Client: The target is a YopX family protein from Bacillus: GKGMREIKLRAWDNVENKMLYLGEEEDIIFSFDGSSIIATDIREDDPNFQTLHHLVYMQYTGLKDSGGVDIYEGDVVKITSTYSGYEKATVKYEESLASFVFEKGEDQGYSRIDASFKGIKVIGNIHQKLEPLTEKQ

The starting nanobody is: QVQLVESGGGLVRPGGSLRLSCAASGSISSFHAMGWYRQAPGKQRELVARIYSSGNTAYADSVKGRFTISRDNAKNAVYLQMNSLKPEDTAVYYCNAIDVSGGILQYWGQGTQVTVSS

Modelled complex:
């Protein structure tokens, strides 16, 4: 059907140290005012709900890793690819390319994300380093 | 415009039970959540219980295990079963609905008095 590109977002809450997935949260209501995402917290006892201004938004890239996990902006991935040669990368939106890229580390360049990459595995993200990034042994 | 009308309040002895009802006029199919707030004299209004469109519920700690919220979408109504009532539950109870379809909009009933006294 028309409009089949999947648009999904997540948001890092740097106060509660918690990842929020837009559309999956019952207590944080996300709306769009034409230019900005407005997040309203309805959890409070006080019915004067608060707008959250500290959230950091990250886009779904449109791709899944080899295990079926959605790949988002800000993810840290492990890559086994015959084309790139690099092992770990951060998923970044690169404005100069208008595209998502695998960024291999400072000063080591980046690769545009496409279907040629095989063996992608999400291992964390830049906000939640839940697994060590020391797998280069 | 959505109107919410509460009923079922009254005077009850400690340990007793009451069932509050909130009938809505108009369509409630788009509501994200409905629930109950209460306000005791000299205090701020506080959330008591909420039921989301998903069927998930939330309760204030002070009422957990004693109060149960439920929803009947066919009747456009929400209910609060209040058991093991205590004097500190005395308040005006307000029905609330949250519509998120075009921004955040809240609807309020006029309230029903609950008094728990020996």
């Amino acid at each position: 059907g028309k409009g089949m590109r999947e648009i999904k977002l997540r948001a890092w809450d740097n106060v509660e140290n918690k990842m929020l997935y837009l559309g999956e949260e019952e207590d944080i209501i996300f709306s769009f005012d034409g230019s900005s995402i407005i997040a309203t917290d309805i959890r409070e006892d006080d019915p004067n709900f608060q707008t959250l201004h500290h959230l950091v938004y990250m886009q779904y890239t449109g791709l899944k890793d080899s295990g079926g996990v959605d790949i988002y902006e800000g993810d840290v991935v492990k890559i086994t690819s015959t084309y790139s040669g690099y092992e770990k990368a951060t998923v970044k939106y690169e404005e100069s390319l208008a595209s998502f890229v695998f960024e291999k580390g400072e000063d080591q360049g980046y690769s545009r994300i496409d279907a040629s990459f095989k063996g992608i595995k999400v291992i964390g993200n830049i906000h939640q380093k839940l697994e060590p990034l020391t797998e280069k042994q | 415009q959505v109107q919410l009308v509460e009923s079922g309040g009254g005077l009850v002895r400690p340990g007793g039970s009451l069932r509050l009802s909130c009938a809505a006029s108009g369509s409630i199919s788009s509501f994200h959540a409905m629930g109950w707030y209460r306000q005791a004299p000299g205090k701020q209004r506080e959330l008591v219980a909420r039921i989301y469109s998903s069927g998930n519920t939330a309760y204030a700690d002070s009422v957990k295990g004693r109060f149960t919220i439920s929803r009947d979408n066919a009747k456009n109504a929400v209910y609060l079963q209040m058991n093991s009532l205590k004097p500190e539950d005395t308040a005006v109870y307000y029905c609330n609905a949250i519509d998120v379809s075009g921004g955040i909009l809240q609807y309020w009933g006029q309230g029903t008095q609950v008094t728990v006294s020996s």

Consultant: All structures and binding outcomes here are computed predictions, not measurements.

Client: Numbering sequentially along each chain, what would you expect the nanobody edits His32Asn + Ser54Ala + Asn56Arg to do to binding?

Consultant: Probably weaken it greatly. In the parent sequence, our running best, His32 in CDR1 hydrogen-bonds to the backbone of target Glu26, while Ser54 and Asn56 in CDR2 also hydrogen-bond to that loop residue. The variant has no reliable pose. Disturbing all three partners together may be too much, but no single edit can be blamed.

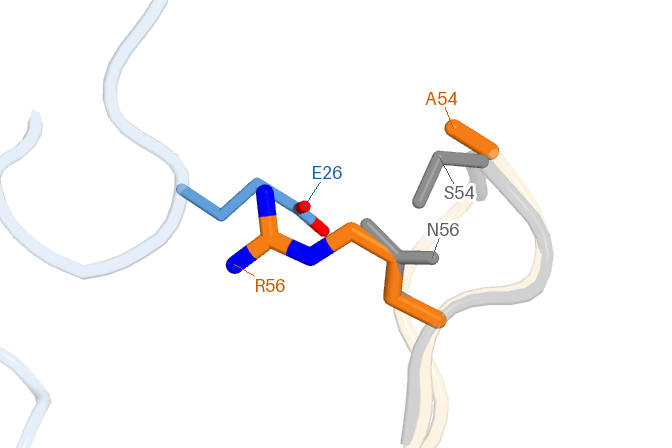
Asn56Arg and Ser54Ala are overlaid on the earlier pose near target Glu26, with old side chains gray, new ones orange and target residues blue. Throughout, dashed lines are the polar contacts of just the one model drawn; a bond that most other predictions lack is treated as absent in the text.

Client: If we make Asn56Arg alone, do we lose affinity?

Consultant: No, we are predicted to gain it. Asparagine touches only target Glu26, whereas arginine forms salt bridges with both Glu26 and Asp27. A long, positive side chain seems well suited to this acidic pair. Arg56 joins the parent sequence.

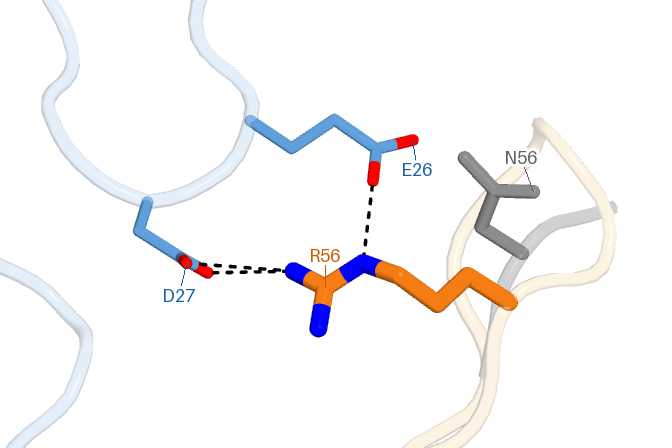
Asn56Arg is shown with target Glu26 and Asp27.

Client: Is Tyr52Gln likely to strengthen binding?

Consultant: No, it probably weakens it severely. Tyr52 in CDR2 rests against target Glu26 and hydrogen-bonds to Asp27; with glutamine, no dependable pose emerges. Glutamine can hydrogen-bond too, but presumably cannot replace the ring's broad surface and reach.

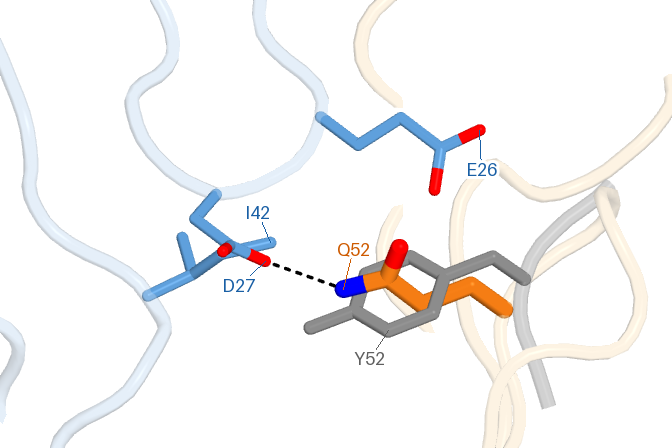
Tyr52Gln is shown with target Glu26, Asp27 and Ile42.

Client: What do you expect from Ser54Pro + Gln106Lys?

Consultant: Probably much weaker binding. Ser54 hydrogen-bonds to target Glu26, and Gln106 in CDR3 bonds to the backbone of target Pro47 while lying against Phe49. The variant's placement is too uncertain to read. Proline has no hydroxyl and constrains the loop, and lysine adds charge beside a nonpolar patch, so either could contribute.

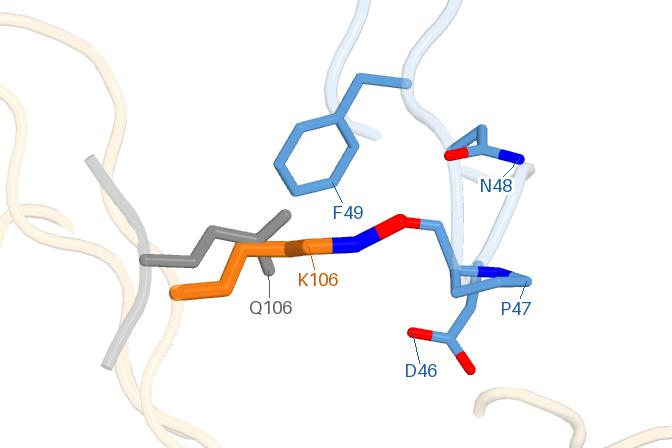
Gln106Lys is shown with target Asp46, Pro47, Asn48 and Phe49.

Client: Would Val100Met + Ile104Lys cost us affinity?

Consultant: No, predicted affinity is about the same. In CDR3, methionine keeps valine's contact with target Ile29, but lysine gives up isoleucine's packing against target Ile29, Thr40 and Phe49. New contacts may compensate: nanobody Arg45 meets target Pro47, and nanobody Leu105 meets target Phe49. The parent sequence stays.

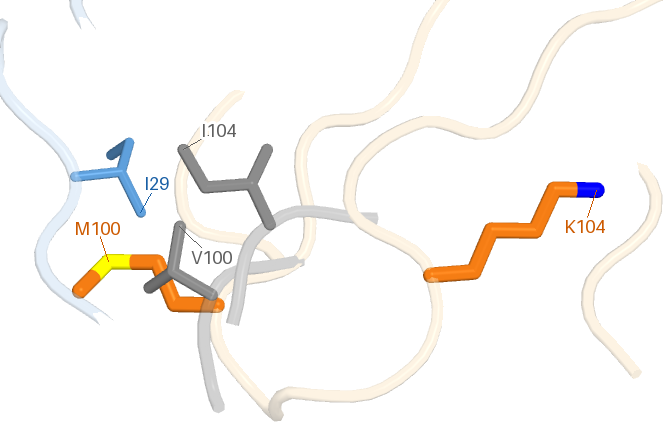
Ile104Lys and Val100Met are shown near target Ile29, with the old binder overlaid on the new pose.

Client: Is Ser54Val likely to tighten binding?

Consultant: No, it probably loosens it. Valine still touches target Glu26 but cannot make serine's hydrogen bond, and a nonpolar group is likely a poorer neighbour for a carboxylate.

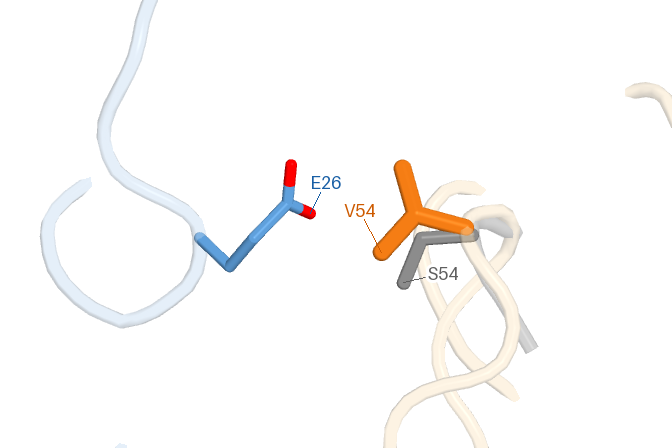
Ser54Val is shown with target Glu26.

Client: What would Ser54Lys + Arg56Asn + Gln106Val do to binding?

Consultant: Probably weaken it greatly. Lys54 touches target Glu26 without serine's hydrogen bond, and Asn56 only grazes it, losing both salt bridges. Val106 keeps target Phe49 but loses the bond to Pro47's backbone. In the framework, Tyr37 and Trp108 leave target Pro47, although Leu47 gains a backbone bond to target Asp45. The losses probably add up.

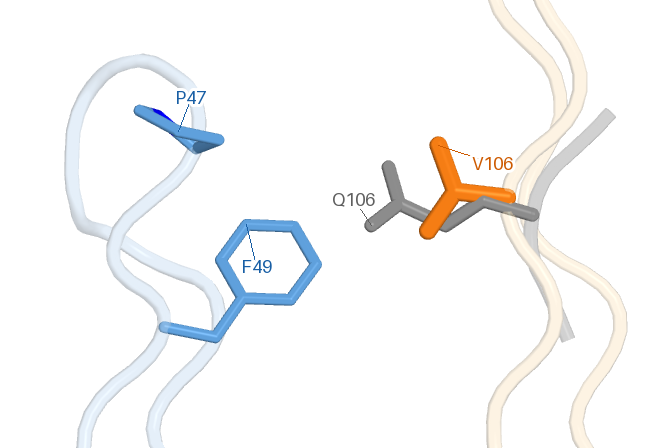
Gln106Val is shown with target Pro47 and Phe49.

Client: Do we lose affinity with Arg56Phe?

Consultant: Yes, predicted affinity falls. The ring lies against target Glu26, but the salt bridges to Glu26 and Asp27 are gone. Bulk alone apparently cannot replace the charge.

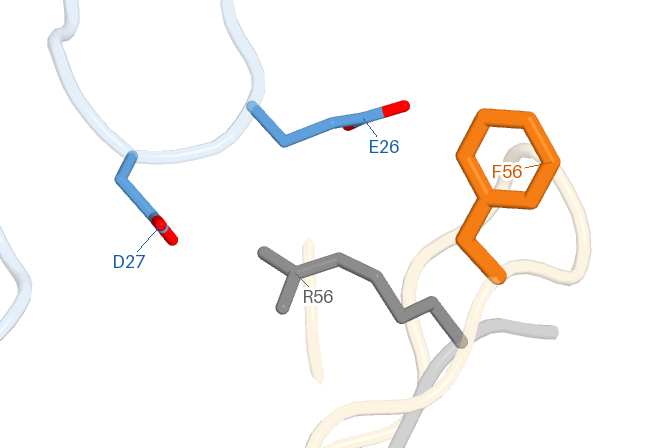
Arg56Phe is shown with target Glu26 and Asp27.

Client: Is Ser54His likely to strengthen binding?

Consultant: No, it probably weakens it. Histidine scarcely reaches target Glu26, to which serine hydrogen-bonds. Polarity seems insufficient here without the geometry to use it.

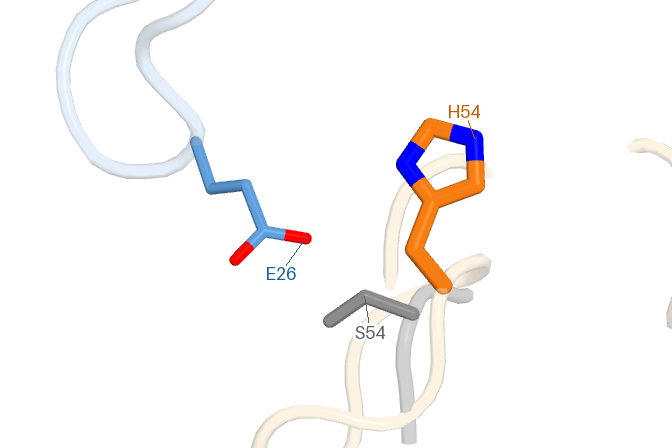
Ser54His is shown with target Glu26.

Client: What effect would you expect from Arg50Tyr + Arg56Tyr + Val100Tyr?

Consultant: Probably little or none, though the pose changes. Position 50 in CDR2 trades a hydrogen bond to target Ile42's backbone for contact with Ile29. Tyr56 touches target Glu26 without salt bridges. Position 100 moves from target Ile29 to Leu22, Gly23 and Phe30, bonding to Phe30's backbone. These contacts may offset the losses, but we keep the parent sequence.

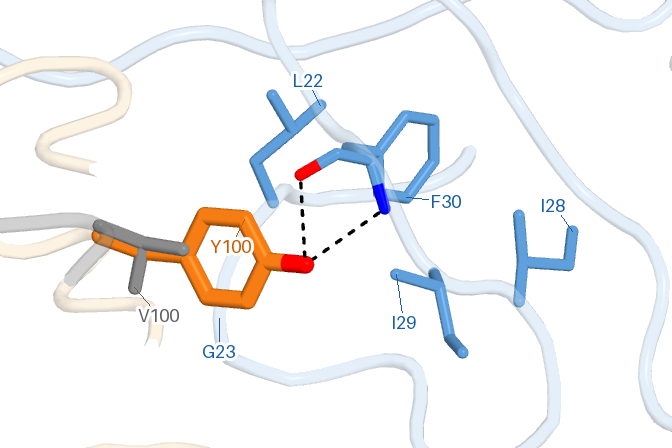
Val100Tyr is shown with target Leu22, Gly23, Ile29 and Phe30, with the old binder overlaid on the new pose.

Client: If we make Arg50Phe + Ile104Gln, does affinity drop?

Consultant: Yes, it is predicted to drop, again in a different pose. Phe50 rests on target Ile42 and Phe49 without arginine's backbone bond. Gln104 leaves target Ile29, Thr40 and Phe49 to touch Gly23 and bond to the backbones of Glu25 and Ile28. The new arrangement seems not to repay what it gives up.

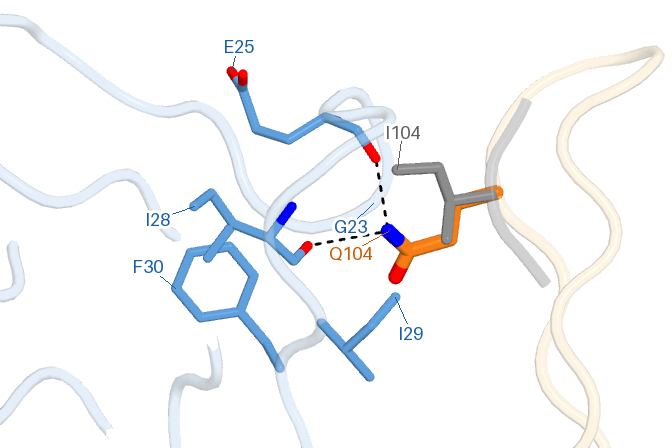
Ile104Gln is shown with target Gly23, Glu25, Ile28 and Ile29, with the old binder overlaid on the new pose.

Client: Is Ile104Val + Leu105Thr likely to strengthen binding?

Consultant: Yes, likely. Valine keeps isoleucine's contacts with target Ile29, Thr40 and Phe49, and neither residue at neighbouring position 105 touches the target consistently. The contacts therefore do not explain the gain, and neither edit can be singled out. Both join the parent sequence.

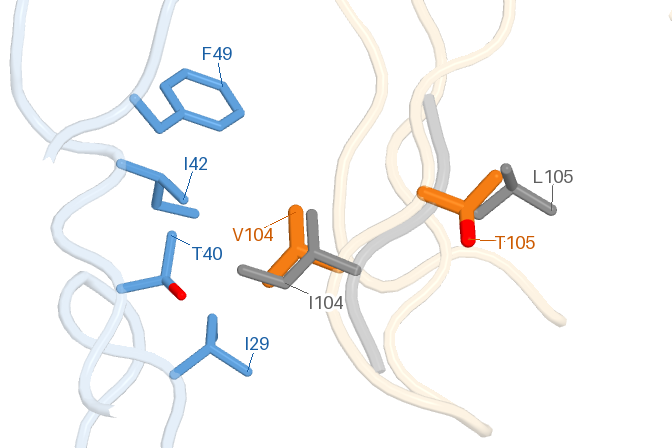
Ile104Val and Leu105Thr are shown with target Ile29, Thr40, Ile42 and Phe49.

Client: What would Ser54Asn do to the strength of binding?

Consultant: Probably reduce it. Asparagine keeps the hydrogen bond to target Glu26, so losing that bond cannot be the whole story at this position. Serine's small size may matter too, though the contacts do not show why.

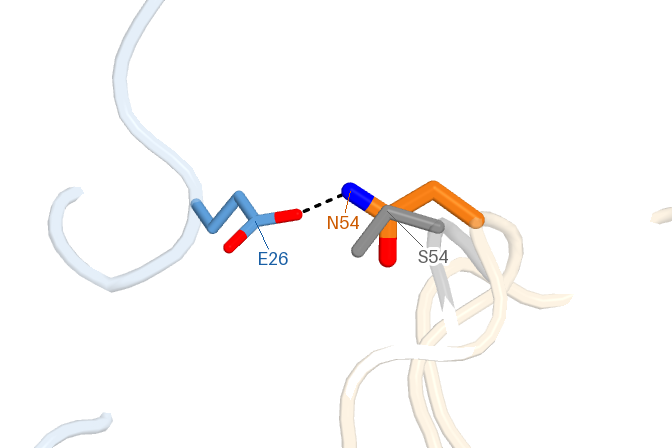
Ser54Asn is shown with target Glu26.

Client: Would we lose affinity with Ala58Lys + Val100Ala + Gly102Glu?

Consultant: No, we are predicted to gain it. Ala58 in CDR2 has no lasting target contact, whereas lysine reaches the backbone of target Arg43 and hydrogen-bonds to it. Ala100 still touches target Ile29, and position 102 in CDR3 makes no stable contact before or after. The new bond is a plausible cause, but it is not tested alone. All three edits carry forward.

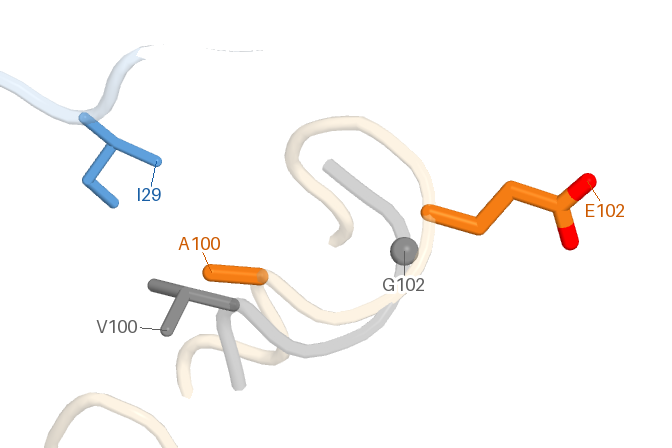
Val100Ala and Gly102Glu are shown with target Ile29.

Client: Is Tyr52Lys + Gly103Lys likely to improve binding?

Consultant: No, it probably weakens it sharply. Tyr52 engages target Glu26 and Asp27, while Gly103 in CDR3 only brushes target Ser31. The variant has no trustworthy pose. As with glutamine at 52, losing the ring may be responsible, though replacing the flexible glycine could also hurt.

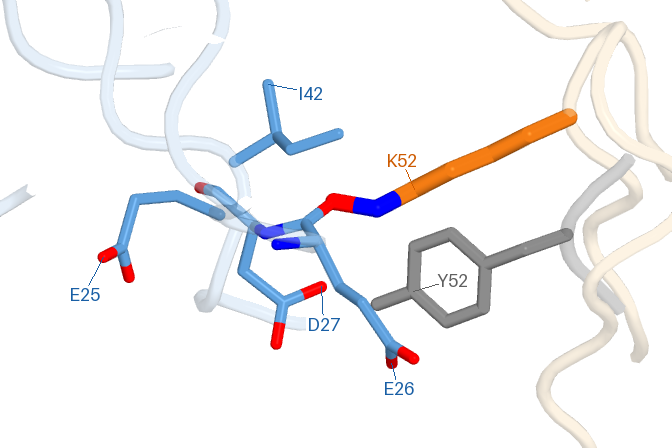
Tyr52Lys is shown with target Glu25, Glu26, Asp27 and Ile42.

Client: What do you expect of His32Asn by itself?

Consultant: Probably weaker binding. Histidine lies against target Glu26 and Ile29 and bonds to Glu26's backbone. Asparagine keeps only Ile29, perhaps because it is too short to span both.

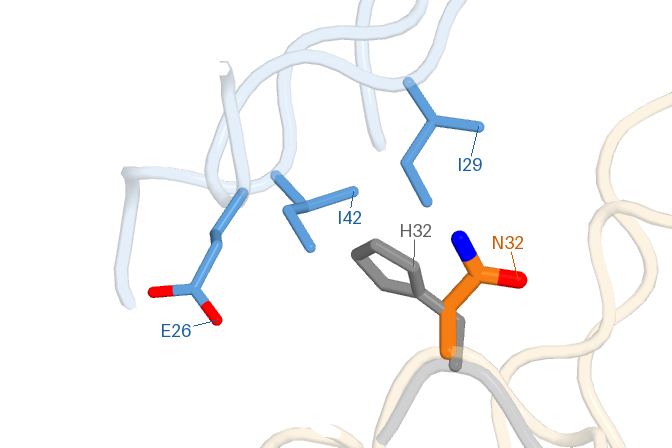
His32Asn is shown with target Glu26, Ile29 and Ile42.

Client: Does His32Ile + Ser54Arg + Arg56Asn cost affinity?

Consultant: Yes, predicted affinity falls. Ile32 keeps target Ile29 but loses Glu26. Arg54 bonds to target Gly23's backbone instead of Glu26, and Asn56 offers a hydrogen bond to Glu26 in place of the salt bridges. Nanobody Arg50 gains a salt bridge to target Asp27, while Ala100 loses target Ile29. The looser hold on Glu26 is a likely explanation.

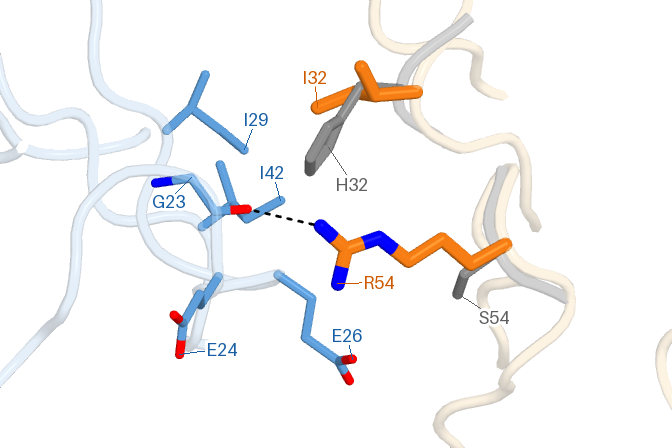
His32Ile and Ser54Arg are shown with target Gly23, Glu26 and Ile29.

Client: Is Arg56Asn + Val104Ile + Gln106Arg likely to strengthen binding?

Consultant: No, it probably weakens it greatly. Asn56 touches and hydrogen-bonds to target Glu26 but forms no salt bridges. Ile104 keeps valine's contacts, and Arg106 keeps glutamine's while also resting on target Pro47. Nanobody Arg50 and Lys58 gain salt bridges to target Asp27, and Tyr52 packs against it. However, framework Tyr37 loses target Pro47, and Leu47 loses both its backbone bond and its packing with target Asp45. Those losses and the missing Arg56 may outweigh the gains.

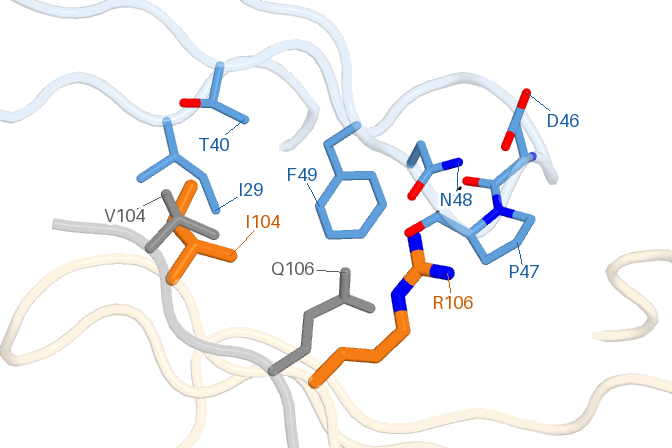
Val104Ile and Gln106Arg are shown with target Ile29, Thr40, Pro47 and Phe49.

Client: Which design is best overall?

Consultant: The one carrying Asn56Arg + Ala58Lys + Val100Ala + Gly102Glu + Ile104Val + Leu105Thr. It is predicted to bind far better than the start, with moderate confidence in the interface.

Its sequence is: QVQLVESGGGLVRPGGSLRLSCAASGSISSFHAMGWYRQAPGKQRELVARIYSSGRTKYADSVKGRFTISRDNAKNAVYLQMNSLKPEDTAVYYCNAIDASEGVTQYWGQGTQVTVSS

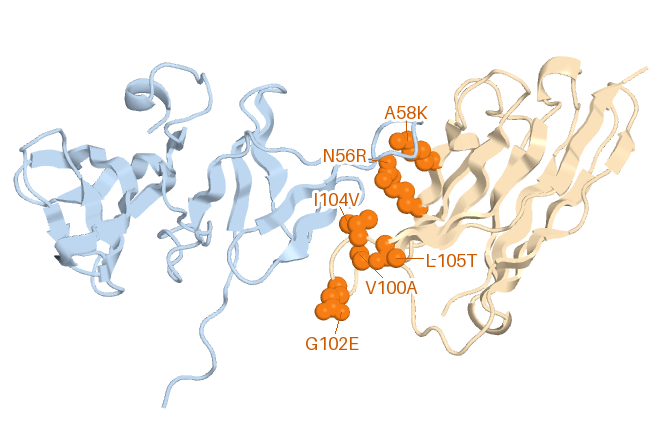
The final complex shows the target in pale blue and the nanobody in pale orange, with side chains that differ from the start as orange spheres.

Client: What does this target want from a binder?

Consultant: The predictions favor surrounding its acidic Glu26 and Asp27 with well-placed partners: histidine at nanobody position 32, tyrosine at 52, a small serine at 54 and a positive arginine at 56. Long, basic side chains at 50 and 58 supply hydrogen bonds to the backbones of target Ile42 and Arg43.

The target's largely nonpolar patch of Ile29, Thr40 and Phe49 is covered by nanobody Ile98, Ala100 and Val104. Small nonpolar residues suffice at 100 and 104, and those positions seem more adaptable. Nanobody Gln106 bonds to target Pro47's backbone, while framework Tyr37, Arg45 and Trp108 rest on that proline and Leu47 holds target Asp45.

The predictions argue against replacing His32, Tyr52 or Ser54, removing the charge at 56, or loosening the framework's grip. Every variant that changes Gln106 also fares much worse, though always alongside other edits.